Side-chain swaps in an antibody Fv against a SnoaL-like protein

The target is a SnoaL-like domain-containing protein from Pseudomonadota: MSDAVTDYDHLLRSNLNRVFNERDPAKREAAIAELFVETPVMFEPTDIVQGRDAISQVAGQLLQKFGADFAFVPIATAVGHHGLARLAWQAGPRGGPVAVTGADVAEIVDGRIARLWVLLDPPT

The starting Fv, with its heavy chain (HC) and light chain (LC) each numbered sequentially, is: VH: QVQLQESGPGLVKPSQTLSLTCSFSGFSLSTMGSAVGWIRQPSGKGLEWLAHIDFQGGKYYNPSLKSRLTISKDTSKNQVSLKITSVTAADTAVYFCAHMNFFFRTFDYWGQGTLVTVSS VL: DIQMTQSTSSLSASVGDRVTITCRASQSVKGYLNWYQQKPGKAVKLLIYYTKYLQSGVPSRFSGSGSGTDYTLTISSLQQEDFATYFCQQVDTLSATFGQGTKLEIK

The predicted pose of the binder on its target:
Amino acid sequence: MSDAVTDYDHLLRSNLNRVFNERDPAKREAAIAELFVETPVMFEPTDIVQGRDAISQVAGQLLQKFGADFAFVPIATAVGHHGLARLAWQAGPRGGPVAVTGADVAEIVDGRIARLWVLLDPPT
Amino acid sequence: QVQLQESGPGLVKPSQTLSLTCSFSGFSLSTMGSAVGWIRQPSGKGLEWLAHIDFQGGKYYNPSLKSRLTISKDTSKNQVSLKITSVTAADTAVYFCAHMNFFFRTFDYWGQGTLVTVSS
Amino acid sequence: DIQMTQSTSSLSASVGDRVTITCRASQSVKGYLNWYQQKPGKAVKLLIYYTKYLQSGVPSRFSGSGSGTDYTLTISSLQQEDFATYFCQQVDTLSATFGQGTKLEIK
């Protein structure tokens, strides 16, 4: 049977909004269980984060470090095909300056994120 | 919980190299968005930024001092080092290290500082 | 490089006063302007970043404003613990630059 069309934009936006913007650990962990495979891997510029619990902890620590107004915001529709997708984003205080820009690149398996690369643009 | 502590020689002779070490706890320099910087303050004067090093190893120097400065890190030891070559009396100051939120470009936690005197 | 000027090196005020401290950049810093507090014997403290956002734990009597080249720090009702030296810092460039400082003294 043909592969169902994966809505890459919905999946990667859901990851930003329900995982990396979610400060409540219980809600974030429920979203990770819905959006990620059982043994996901996240690649950051300087670290490899293995497993759902570790991803939740890194997201929570990042949000706590940058304060209550910090958020990731998509800046374009995600592009994807054949289980690989990319979503460009910016981050900073809500309604304030852009502190950083980057992209999430994800490997998708059976509609869930298996591997996630967090790419940061260099400062300008 | 974030803490930084500077260590240095106290006294350095003119023309020598000043070496400073920042030891810190409560964060890792490998953490996304982290950086550590050096700022100095001559007695009775203002703050002068010297350099910082970010979580990706990017190095940033005060342009007026760049030829004399070298910053480096040892992430496994939670240490950042600064060297200043060819010191003169003008380099006499209290030297601070500070955690920098690299994305917001803020020095949000500072050490207490260490005095370095350049004297014959 | 960008020069930051705090034209007032010292000012005197009383508890309860509204105090403003000014900072001028040699070129626009586009709101990338921070404020710090330094007290003798204590670690330097970040107060405000990006012109107007308060750092966690900073009292709401502190506020910041400005744009382009001209920025201010305001203490709406001065408290005893606010006597300190205040520094602005531009971070529009990767070369962070501090102002000379303004010492706030008790009258």

Every structure and every effect on binding described here is a computational prediction, not a measurement.

The first candidate carries HC F103W, in CDR-H3, where the phenylalanine rests against a hydrophobic patch formed by target F66, V100 and L120. Swapping in tryptophan is predicted to leave the Fv a much weaker binder. The variant cannot be placed on the target with confidence, so its contacts are unknown, but the larger indole may not fit the space that a phenyl ring fills. The starting design remains the parent, meaning the best design so far and the one on which the next swap is made.

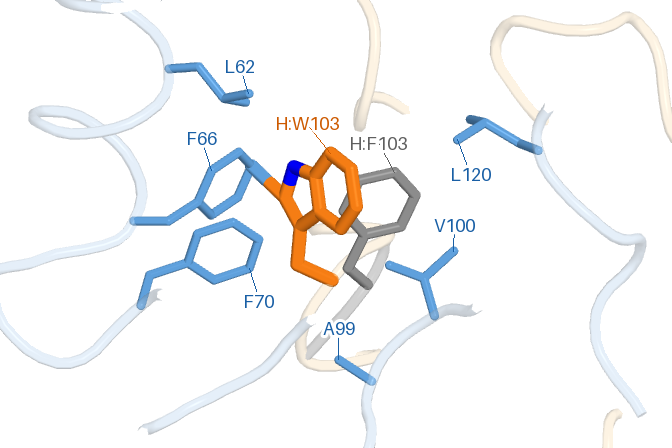
HC F103W is shown with the old side chain in gray, the new one in orange, and target residues including F66, V100 and L120 in blue. These views use one predicted model apiece and draw its polar contacts as dashes; the text counts only contacts that most of the models share.

LC A96L changes a CDR-L3 alanine that has no consistent contact with the target. The modelled grip of this variant tightens greatly. The leucine makes no lasting contact either, while elsewhere HC M32 gains a backbone hydrogen bond to target K65 and HC F104 loses its contact with target P93. These shifts do not readily explain so large a gain. One possibility is that leucine fills space within the Fv and steadies the binding loops. This candidate becomes the parent.

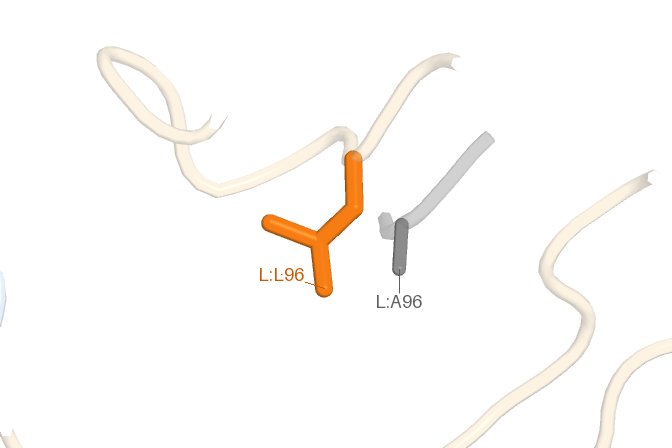
LC A96L is shown with no target residue near enough to be drawn.

HC F103E puts a carboxylate in place of the ring that meets target F66, V100 and L120. If you make this swap, predicted binding goes down sharply. No reliable bound structure emerges. A likely reason is that glutamate gives up the ring's nonpolar surface and brings a charge that is costly to bury among hydrophobic side chains. The parent is kept.

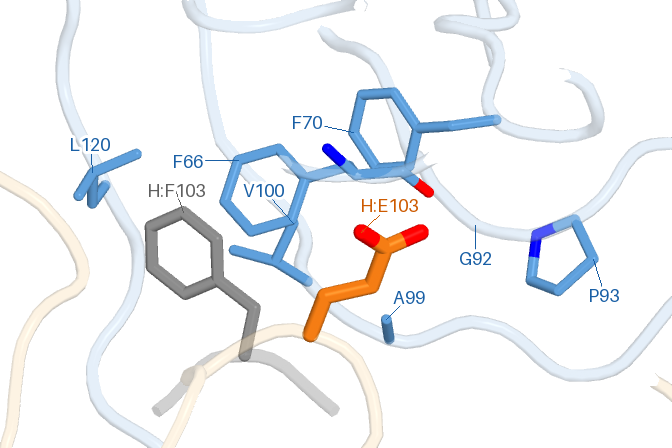
HC F103E is laid onto the parent's pose, near target F66, F70, V100 and L120.

In CDR-H2, HC F55P replaces a phenylalanine that leans on target L120 in the parent. The Fv with this swap is expected to bind far less avidly than the parent. Its position on the target is uncertain, leaving no new contacts to inspect. Proline removes the aromatic ring and also restricts the backbone, and either could contribute. The swap is dropped.

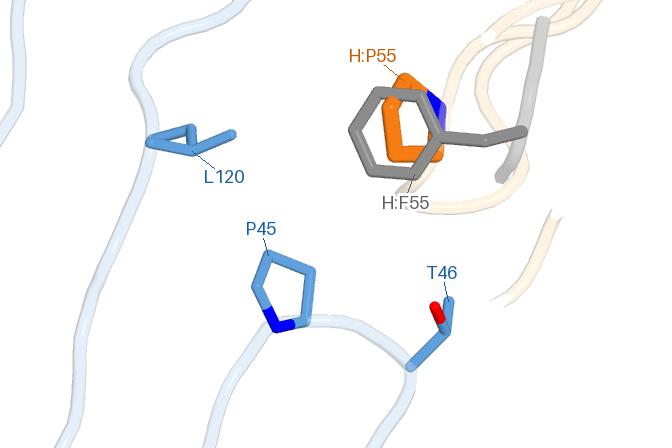
HC F55P is shown beside target P45, T46 and L120.

LC Y53F removes the hydroxyl from a CDR-L2 tyrosine that lies against target P93. The computed interaction gains strength over that of the parent. The phenylalanine keeps P93 and also reaches target D69 and G96, while the neighboring LC K52 forms a hydrogen bond to the backbone of target G95. Without a hydroxyl to accommodate, the ring may settle closer to this loop, whose prolines and glycines offer a good surface for stacking. LC Y53F joins LC A96L in the parent.

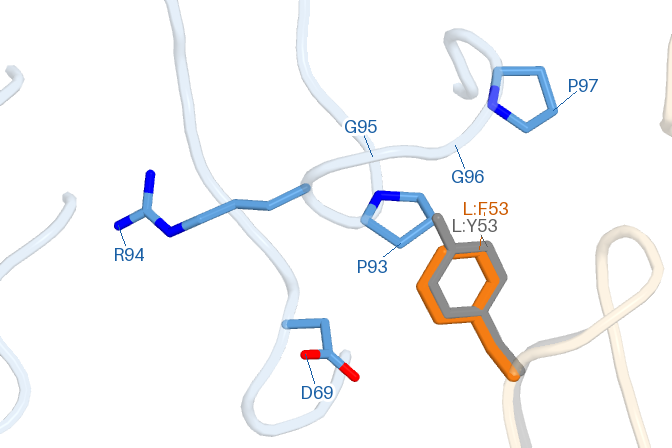
LC Y53F is shown with target D69 and the target loop from P93 to P97.

The next candidate is HC M32F, in CDR-H1. The methionine touches target E44 and L120 and makes the backbone hydrogen bond to target K65. Carrying phenylalanine here, the Fv is predicted to bind much like the parent. The ring preserves these contacts and adds target P45 and L62. Either hydrophobic side chain seems to serve, and touching more of the target need not mean holding it better. The parent keeps its methionine.

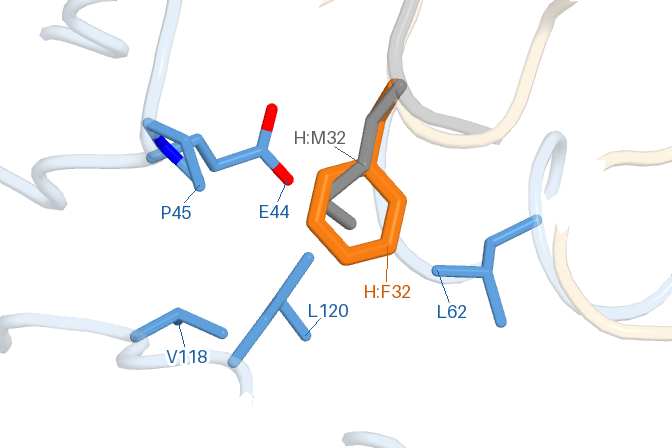
HC M32F is shown among target E44, P45, L62 and L120.

LC G31Q adds a side chain to a CDR-L1 glycine that only grazes target P97. Swapping in glutamine is expected to leave the Fv about as good a binder as before. The new residue also just brushes P97, which suggests that this position lies at the rim of the interface, where a longer side chain finds little to hold. Glycine stays.

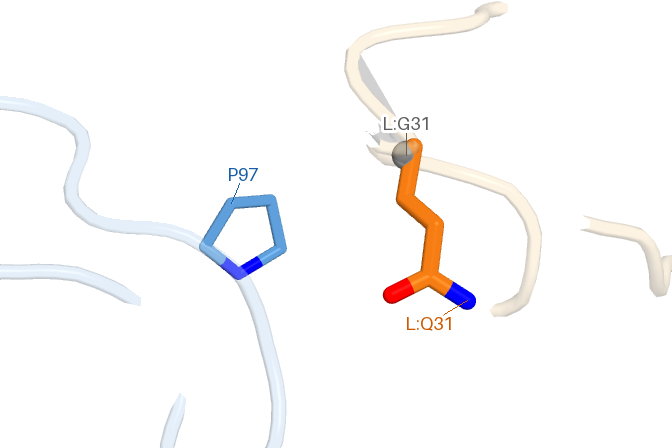
LC G31Q is shown next to target P97.

LC T51A shortens a CDR-L2 threonine that makes no persistent contact with the target. The modelled grip neither tightens nor loosens appreciably. Alanine does not engage the target either, and the threonine's hydroxyl is apparently not needed to support the loop. The parent is unchanged.

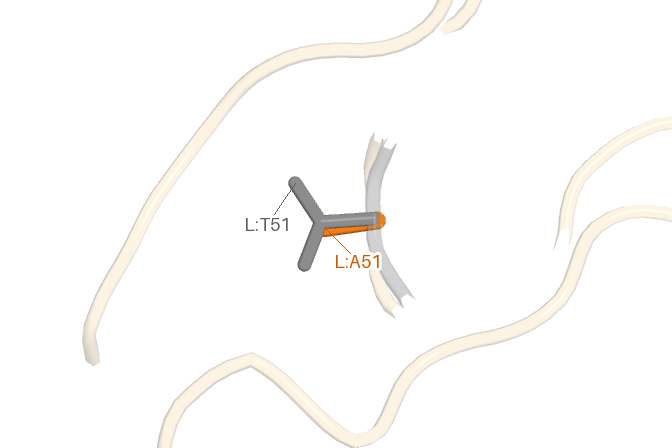
LC T51A is shown without target residues, as none lies close by.

HC F103Q sets a neutral, polar side chain where phenylalanine contacts target F66, V100 and L120. If you make this swap, computed binding falls steeply. As with glutamate, there is no trustworthy bound arrangement. Since glutamine is uncharged, charge alone cannot account for the pattern at this position, and the loss of a well-fitting nonpolar ring is the more likely common cause. The swap is not carried forward.

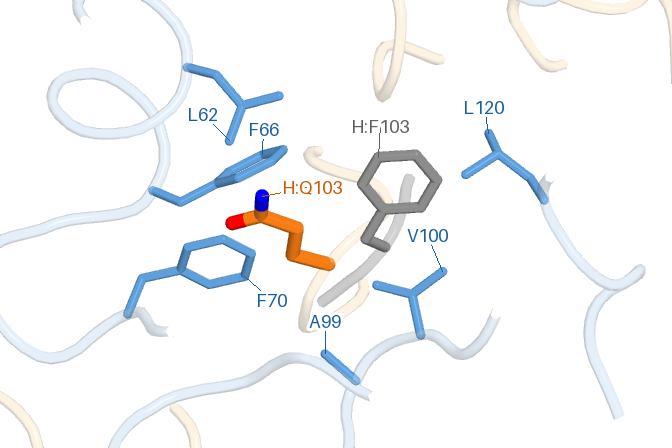
HC F103Q is laid onto the parent's pose, with target L62, F66, V100 and L120 around it.

HC F55I exchanges the CDR-H2 ring that touches target L120 for a branched aliphatic side chain. This candidate is predicted to bind much less avidly than the parent. Its binding geometry is unresolved, so contacts cannot explain the drop. Isoleucine is hydrophobic and lacks proline's backbone constraint, so together the two swaps suggest that the reach or flat face of the ring matters. HC F55 is retained.

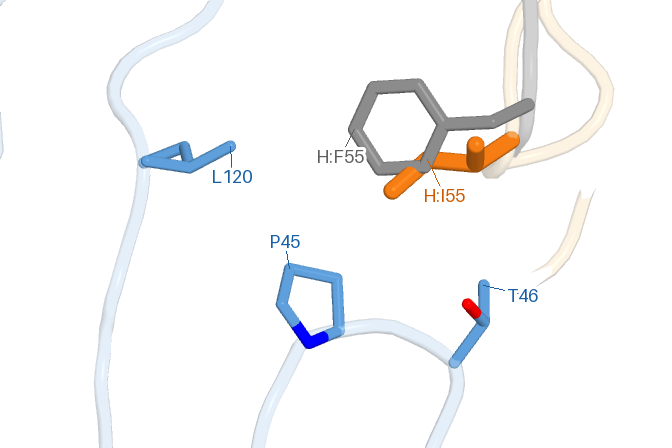
HC F55I is shown near target P45, T46 and L120.

HC F103L offers an aliphatic side chain in place of the phenylalanine nestled against target F66, V100 and L120. The modelled interaction loses a great deal of strength against the parent. Leucine still meets F66 and V100 but no longer reaches L120. Hydrophobic character alone therefore seems insufficient, and the side chain probably has to span the patch as the flat ring does. The parent stands.

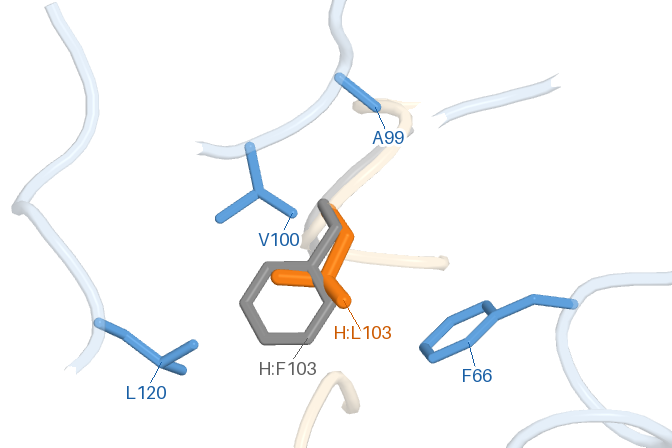
HC F103L is shown with target F66, A99, V100 and L120.

LC Y50L replaces a CDR-L2 tyrosine that, in the parent, lies along target P93, P97 and A99. Carrying leucine, the Fv is computed to be about as strong a binder as the parent. Contact with both prolines survives, while that with A99 is lost. Nonpolar contact with the prolines may be most of what this position supplies, and leucine can provide it without a ring. With no clear gain, the tyrosine stays.

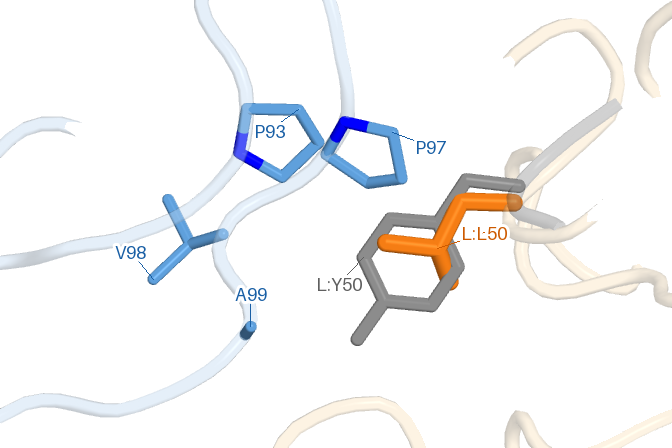
LC Y50L is shown facing target P93, P97, V98 and A99.

HC F103Y adds a hydroxyl to the ring that sits against target F66, V100 and L120. Swapping in tyrosine is predicted to leave the Fv a far weaker binder. The new ring holds V100 and L120 but loses F66. Elsewhere, HC Q56 parts from target P45, and HC Y60 from target P123. The hydroxyl probably lacks room or a polar partner, displacing the ring and shifting the heavy chain with it. The parent keeps phenylalanine.

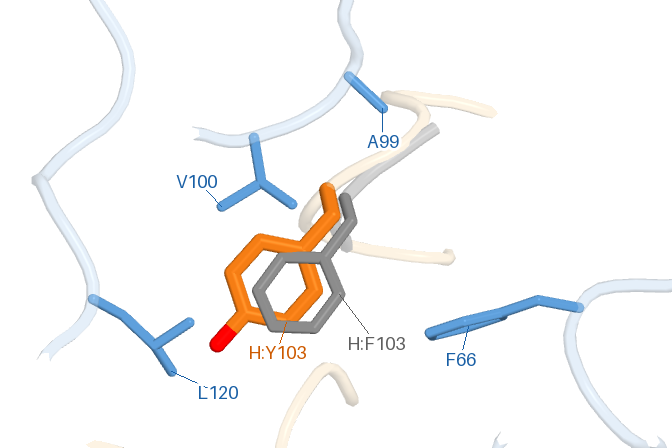
HC F103Y is shown alongside target F66, A99, V100 and L120.

HC S34D alters a CDR-H1 serine that forms a hydrogen bond with K65, on a target helix. The predicted grip of the variant tightens. Aspartate now makes a salt bridge with the same lysine, and the gain plausibly comes from adding charge attraction where a short polar side chain was already well placed. This candidate becomes the parent.

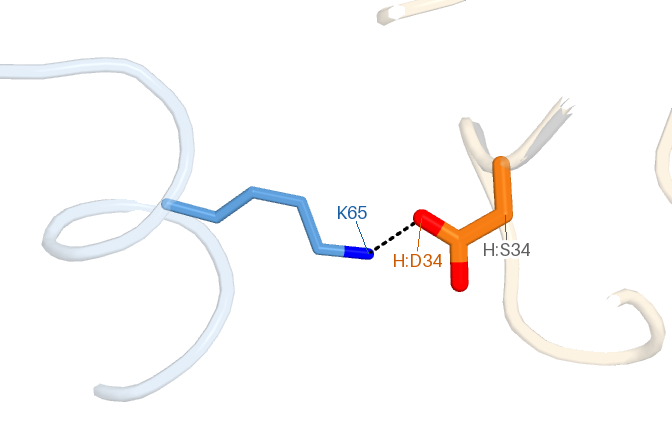
HC S34D is shown with target K65.

The best design of the series carries LC A96L/Y53F and HC S34D. It is predicted to bind far better than the starting design, and its interface is modelled with confidence. Its sequence is: VH: QVQLQESGPGLVKPSQTLSLTCSFSGFSLSTMGDAVGWIRQPSGKGLEWLAHIDFQGGKYYNPSLKSRLTISKDTSKNQVSLKITSVTAADTAVYFCAHMNFFFRTFDYWGQGTLVTVSS VL: DIQMTQSTSSLSASVGDRVTITCRASQSVKGYLNWYQQKPGKAVKLLIYYTKFLQSGVPSRFSGSGSGTDYTLTISSLQQEDFATYFCQQVDTLSLTFGQGTKLEIK

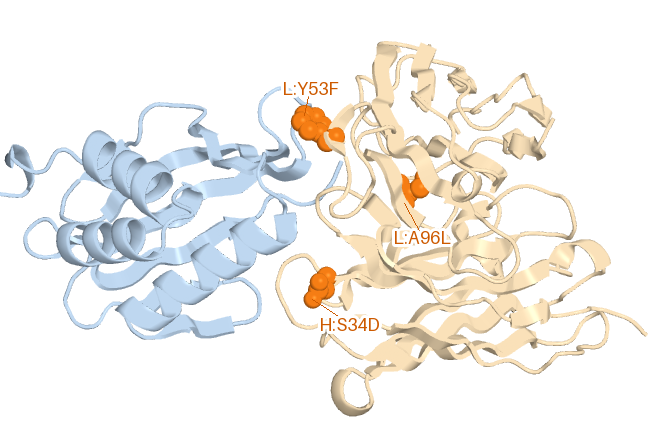
The whole final complex is shown with the target in pale blue, the Fv in pale orange, and the side chains changed by LC A96L/Y53F and HC S34D as orange spheres.

Against this target, the predictions favor a hydrophobic center of closely matched shape. HC 103 does best as phenylalanine, spanning target F66, V100 and L120. Beside it, HC F104 covers target F66, F70 and A99, and HC F102 meets target P123, although no swap tests either. Phenylalanine is also preferred at HC 55, but the reason is less certain, since its partner shifts from target L120 to T46 in the final model.

Around that center, the predictions favor aspartate at HC 34 to pair with target K65, and a ring without a hydroxyl at LC 53 to lie against target P93 and G96. They strongly favor leucine over alanine at LC 96, so positions without direct target contact deserve attention too. There is more freedom at HC 32, which accepts methionine or phenylalanine, and at LC 50, which accepts tyrosine or leucine, while the swaps tried at LC 31 and LC 51 make little difference. The changes to avoid, by these predictions, are proline or isoleucine at HC 55, and a bulkier, more polar, charged or aliphatic replacement for the phenyl ring at HC 103.